Engineer: The target is (d)CMP kinase from Spirochaetales: MNNLRITVSSKSGCGNSTVSGMLARKLGLKLINYTFHDLAEEKKMDFEELCLLAENDDQYDLFVDKRQLELAACRKCIIASRLAIWLLKNADLKVYLEASPQVRAGRIARRESLSIDEASTAMAERDMRDHQRYLRLYGIDIDIYDFVDLVVDTEMGDQFYVVDQIIKKVKNI

The starting binder is a nanobody: EVQLVESGGGLVQAGESLRLSCAASGSLSDILLMGWYRQPPGKQREGVAAIILDEIINYAESVKGRFAISKANAKNTVYLQMNSLRPEDTAVYYCKVYLGLRSYWGQGTQVTVSS

How does it sit on the target?

Analyst: All the structures and binding effects here are computed rather than measured. Numbering runs sequentially along each chain, not by an antibody scheme.

The nanobody covers a mostly helical surface. In CDR1, L32 rests on target L62, F63 and K66, and L33 on target L62. Target K66 forms a salt bridge with binder D30 and a hydrogen bond with the backbone of binder I31. D30 also lies near the similarly charged target E70.

In CDR2, I52, L53, I56 and N58 gather around target Y138. L53 also reaches target K66, and N58 hydrogen-bonds to the backbone of target R136. In CDR3, Y98 lies against target D58, Q59 and L62, and L101 against target K43, Y60 and F63. The backbones of binder L101 and S103 hydrogen-bond to target Q59.

Engineer: What does the first trial, G100D+L101Y, do?

Analyst: It is predicted to be strongly deleterious. Binder G100 only grazes target Q59 and F63, beside the well-packed L101. The variant has no reliable pose, so crowding by the larger side chains is only a guess, and neither change can be singled out.

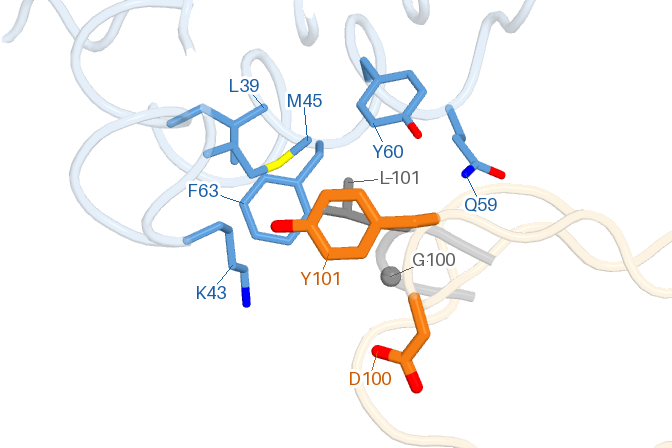
G100D+L101Y laid onto the earlier pose, with old side chains gray, new ones orange, and target L39, K43, M45, Q59, Y60 and F63 blue. Dashes in these pictures mark polar contacts in a single prediction; some don't hold up in repeat predictions, and the text doesn't count them.

Engineer: What about R102V?

Analyst: This too is predicted to be strongly deleterious. Binder R102 only brushes target Q59, yet the valine variant cannot be placed with confidence. The contacts don't explain so large an effect.

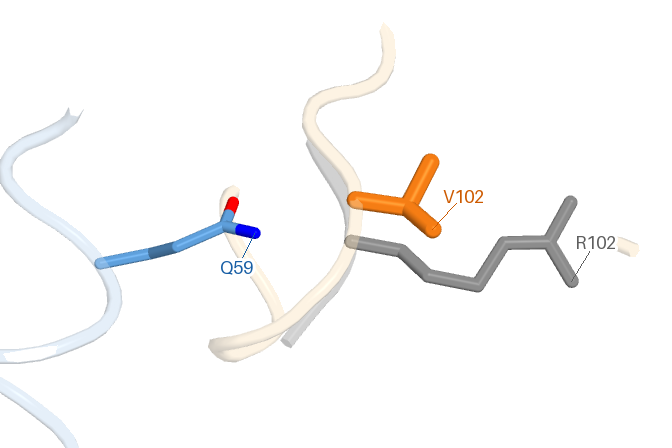
R102V laid onto the earlier pose, beside target Q59.

Engineer: And N58V+L101Y?

Analyst: The pair is predicted to be strongly deleterious, and no dependable pose emerges. Valine cannot make the asparagine's hydrogen bond to target R136, and tyrosine may fit poorly in the leucine's place. Either or both could be responsible.

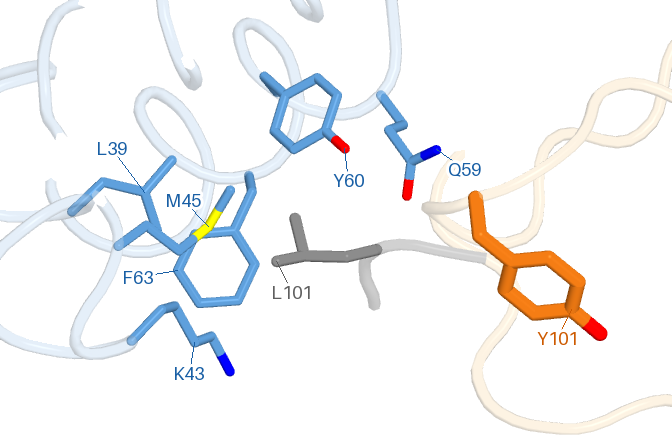
L101Y with target L39, K43, M45, Q59, Y60 and F63.

Engineer: How does L32S+L53Y fare?

Analyst: It is predicted to be strongly deleterious, so the starting design remains the reference, the best so far. A small, polar serine would plausibly give up binder L32's packing against target L62, F63 and K66. But the variant's placement is uncertain, and this trial doesn't separate the changes.

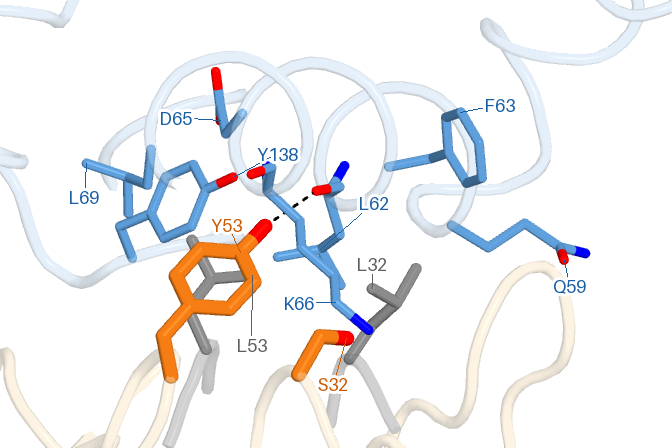
L32S+L53Y with target L62, F63, D65, K66, L69 and Y138.

Engineer: What happens with L53F+I57L?

Analyst: This is predicted to be beneficial, and both changes enter the reference. Binder F53 keeps the leucine's contacts with target K66 and Y138 and adds L62, D65 and L69. Binder position 57 has no steady contact before or after, so the ring's broader packing is the likelier cause, though it isn't isolated.

Binder N58 also gains a hydrogen bond to the backbone of target L137. The design improves even though binder D30 and I31 lose their bonds to target K66, and binder I56 loses its packing on target Y138.

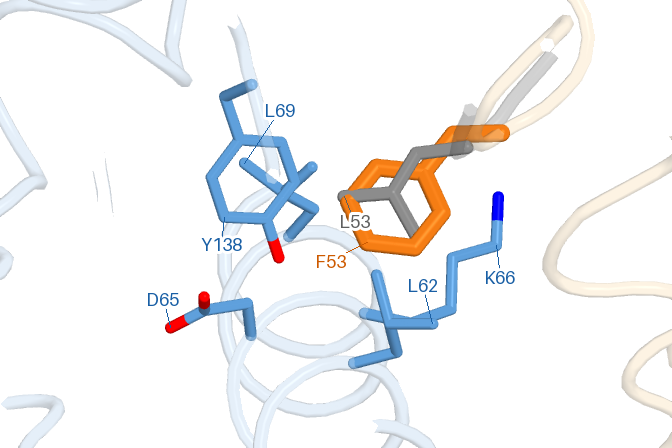
L53F with target L62, D65, K66, L69 and Y138.

Engineer: What does Y98I do on that background?

Analyst: It is predicted to be beneficial and is carried forward. In the reference, the tyrosine touches target Q59 and L62, while isoleucine touches only Q59. A smaller side chain may let CDR3 settle more comfortably, but the contacts alone don't account for the gain.

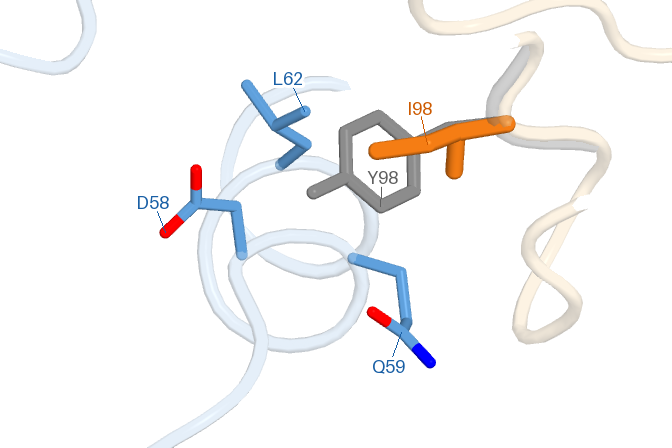
Y98I with target D58, Q59 and L62.

Engineer: And E55A?

Analyst: The change is predicted to be neutral, so the reference keeps E55. The glutamate only skims target K89, and alanine makes no lasting contact. That pairing of opposite charges seems to contribute little.

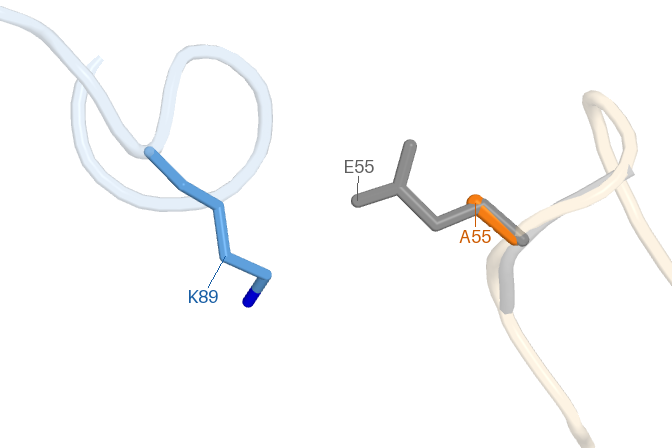
E55A with target K89.

Engineer: How about L32I?

Analyst: It is predicted to be deleterious. Isoleucine still meets target L62 and K66 but loses F63, and binder L33 loses its contact with target L62. Branching closer to the backbone probably suits this patch less well, even at the same size and similar hydrophobicity.

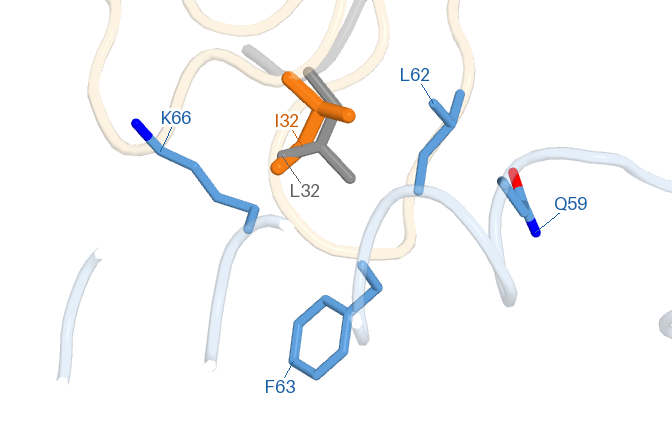
L32I with target Q59, L62, F63 and K66.

Engineer: What comes of L101F+S103G?

Analyst: Together they are predicted to be deleterious. In the reference, binder L101 nestles against target L39, K43, Y60 and F63. Phenylalanine keeps those and the backbone bond to target Q59, and adds target M45. Glycine loses binder S103's hydrogen bond to Q59. The cost could come from that loss, the ring's bulk, or both.

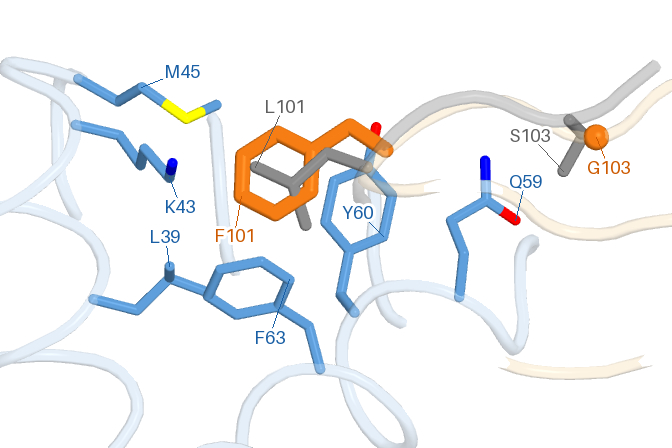
L101F+S103G with target L39, K43, M45, Q59, Y60 and F63.

Engineer: What does F53I do?

Analyst: This change is predicted to be deleterious. Isoleucine retains target D65 and K66 but no longer reaches L62, L69 or Y138. Binder I56 returns to target Y138, apparently without compensating. That supports the idea that the ring bridges the target's L62–L69 stretch and Y138.

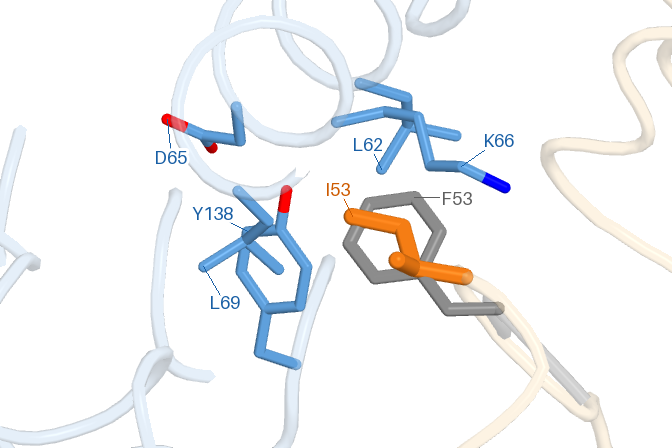
F53I with target L62, D65, K66, L69 and Y138.

Engineer: And I56L+I98Y?

Analyst: The combination is predicted to be deleterious. Binder L56 rests more fully on target Y138, and the restored Y98 adds target D58 and L62 to Q59, so more contact need not mean a better design. Given the earlier benefit of Y98I, its reversal is the likelier cause.

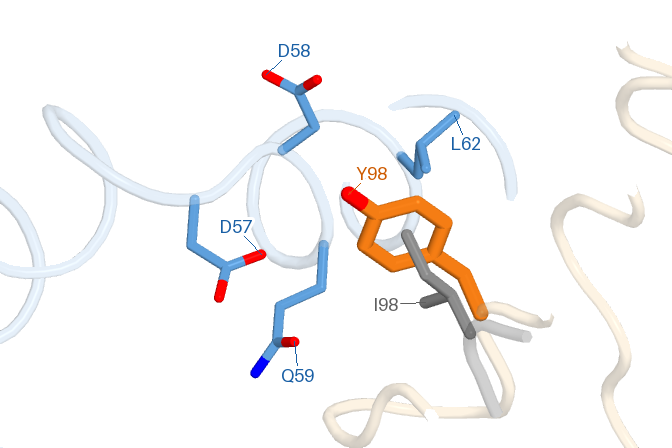
I98Y with target D57, D58, Q59 and L62.

Engineer: How does F53L+E55S compare?

Analyst: It is predicted to be deleterious. Leucine keeps only target K66 and Y138, and binder I56 again settles against Y138. Serine loses the faint contact with target K89. Since alanine at 55 is tolerated, losing the ring probably matters more.

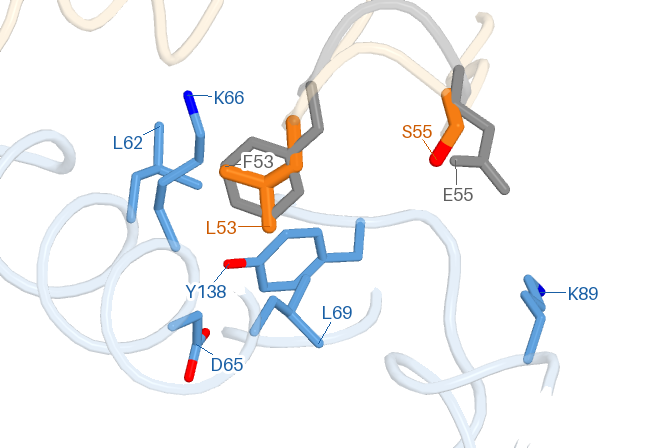
F53L+E55S with target L62, D65, K66, L69, K89 and Y138.

Engineer: What about N58Y+G100M?

Analyst: That pair is predicted to be strongly deleterious, leaving no trustworthy pose. Tyrosine replaces the compact amide that bonds to the backbone of target R136 and L137. Methionine adds bulk near target Q59 and F63, and may restrict a loop shape that glycine allows. The trial cannot distinguish these explanations.

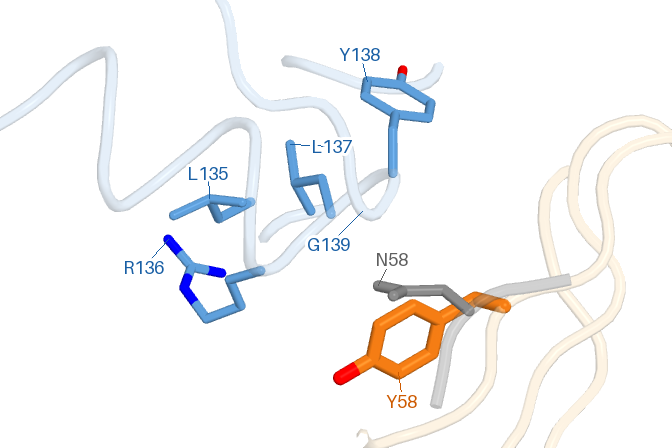
N58Y with target L135, R136, L137, Y138 and G139.

Engineer: What does I56L do alone?

Analyst: Alone it is predicted to be neutral, and the reference keeps I56. Isoleucine lightly touches target L87 and Y138, while leucine packs against Y138 and binder N58 gains a bond to the backbone of target G139. These bring no clear benefit, and the result points further to I98Y as the cost in I56L+I98Y.

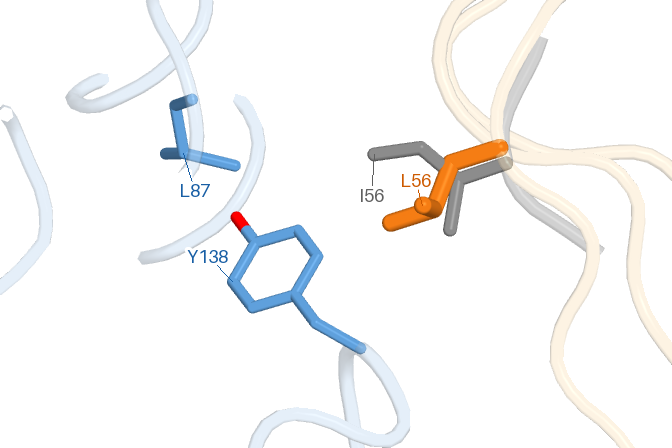
I56L with target L87 and Y138.

Engineer: And L101F alone?

Analyst: It is predicted to be deleterious even with binder S103 intact. The ring keeps the leucine's contacts and adds target M45. Binder N58 gains the bond to target G139, and binder D30 is no longer close to target E70. All of that looks favorable, so the contacts don't explain the result. Leucine may simply fit with less strain.

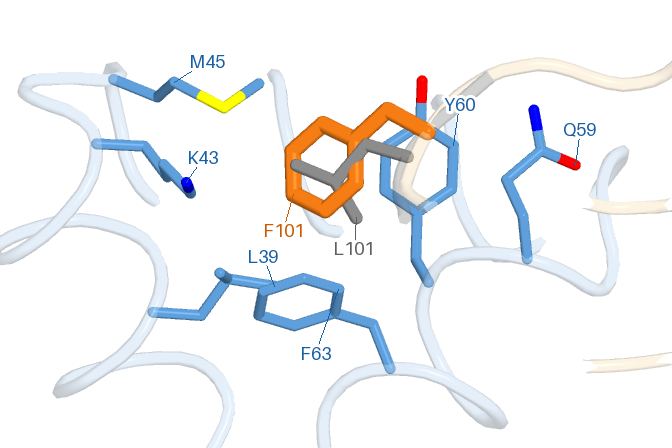
L101F with target L39, K43, M45, Q59, Y60 and F63.

Engineer: How does F53Y fare?

Analyst: It is predicted to be neutral, so F53 stays. Tyrosine keeps the packing on target L62, K66, L69 and Y138, though not D65, and hydrogen-bonds to Y138 and the backbones of L62 and K66. Those bonds may only repay the cost of taking its hydroxyl out of water. This tolerance also casts suspicion on L32S in L32S+L53Y, although the background differs.

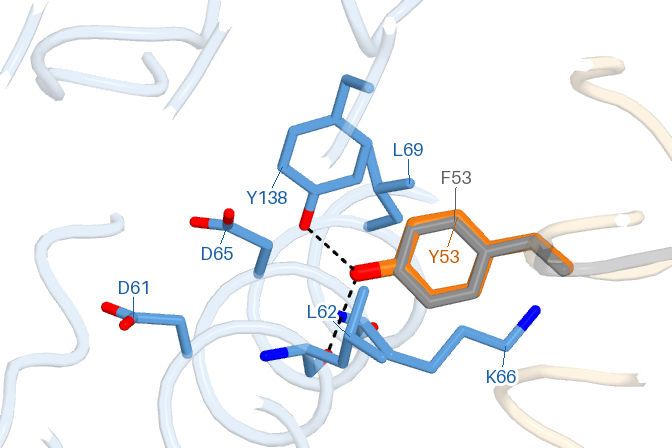
F53Y with target D61, L62, D65, K66, L69 and Y138.

Engineer: What happens with I56D+N58H?

Analyst: The pair is predicted to be deleterious and is not kept. Binder D56 gains a salt bridge with target K89, and binder D30 is no longer near target E70. Binder H58 still touches target Y138 but lacks the bonds to the backbone of R136 and L137. Losing them may outweigh the salt bridge, or a charge near target L87 and Y138 may itself be costly.

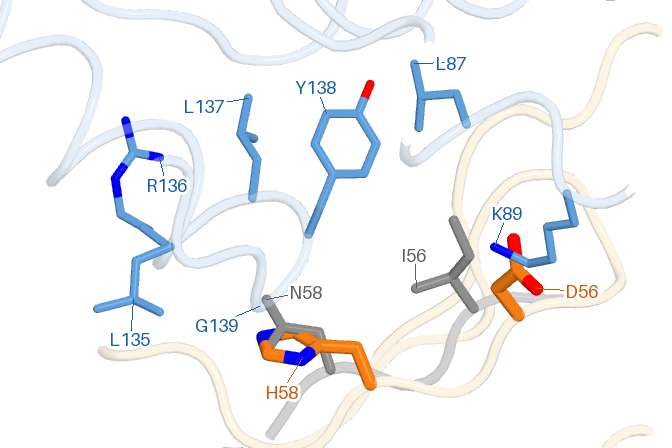
I56D+N58H with target L87, K89, R136, L137 and Y138.

Engineer: Which design is best overall?

Analyst: The one carrying L53F+I57L+Y98I, which is predicted to be far better than the start and has a confidently modelled interface. Its sequence is: EVQLVESGGGLVQAGESLRLSCAASGSLSDILLMGWYRQPPGKQREGVAAIIFDEILNYAESVKGRFAISKANAKNTVYLQMNSLRPEDTAVYYCKVILGLRSYWGQGTQVTVSS

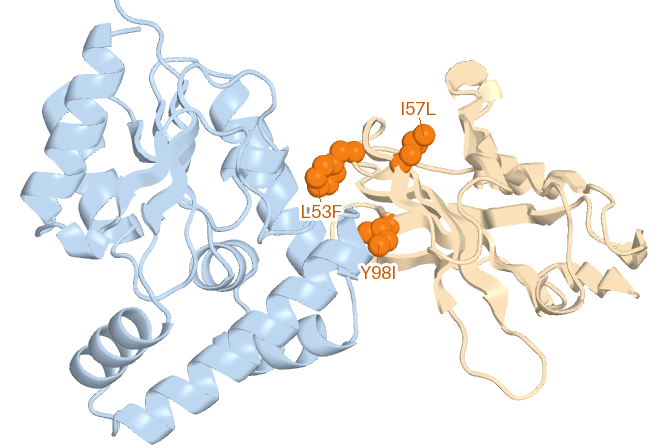
The whole final complex, with the target pale blue, the binder pale orange, and the side chains changed by L53F+I57L+Y98I as orange spheres.

Engineer: So what does this target want from a binder?

Analyst: The predictions favor well-fitted hydrophobic packing, flanked by hydrogen bonds. At binder position 53 they favor an aromatic ring, phenylalanine or tyrosine, spanning target L62, K66, L69 and Y138. They prefer leucine at binder 32, against target L62, F63 and K66, and at binder 101, against target L39, K43, Y60 and F63. At binder 98, beside target Q59, isoleucine does better than tyrosine.

They also support keeping binder N58 for its bonds to the target backbone, S103 for its bond to target Q59, and G100, though that evidence comes only from paired changes. Binder positions 55 and 56 tolerate alanine and leucine respectively.

The changes to avoid are an aromatic ring at binder 101, leucine or isoleucine at 53, isoleucine at 32, and valine in place of R102, despite that arginine's slight contact. Added contacts alone are a poor guide to predicted binding on this surface.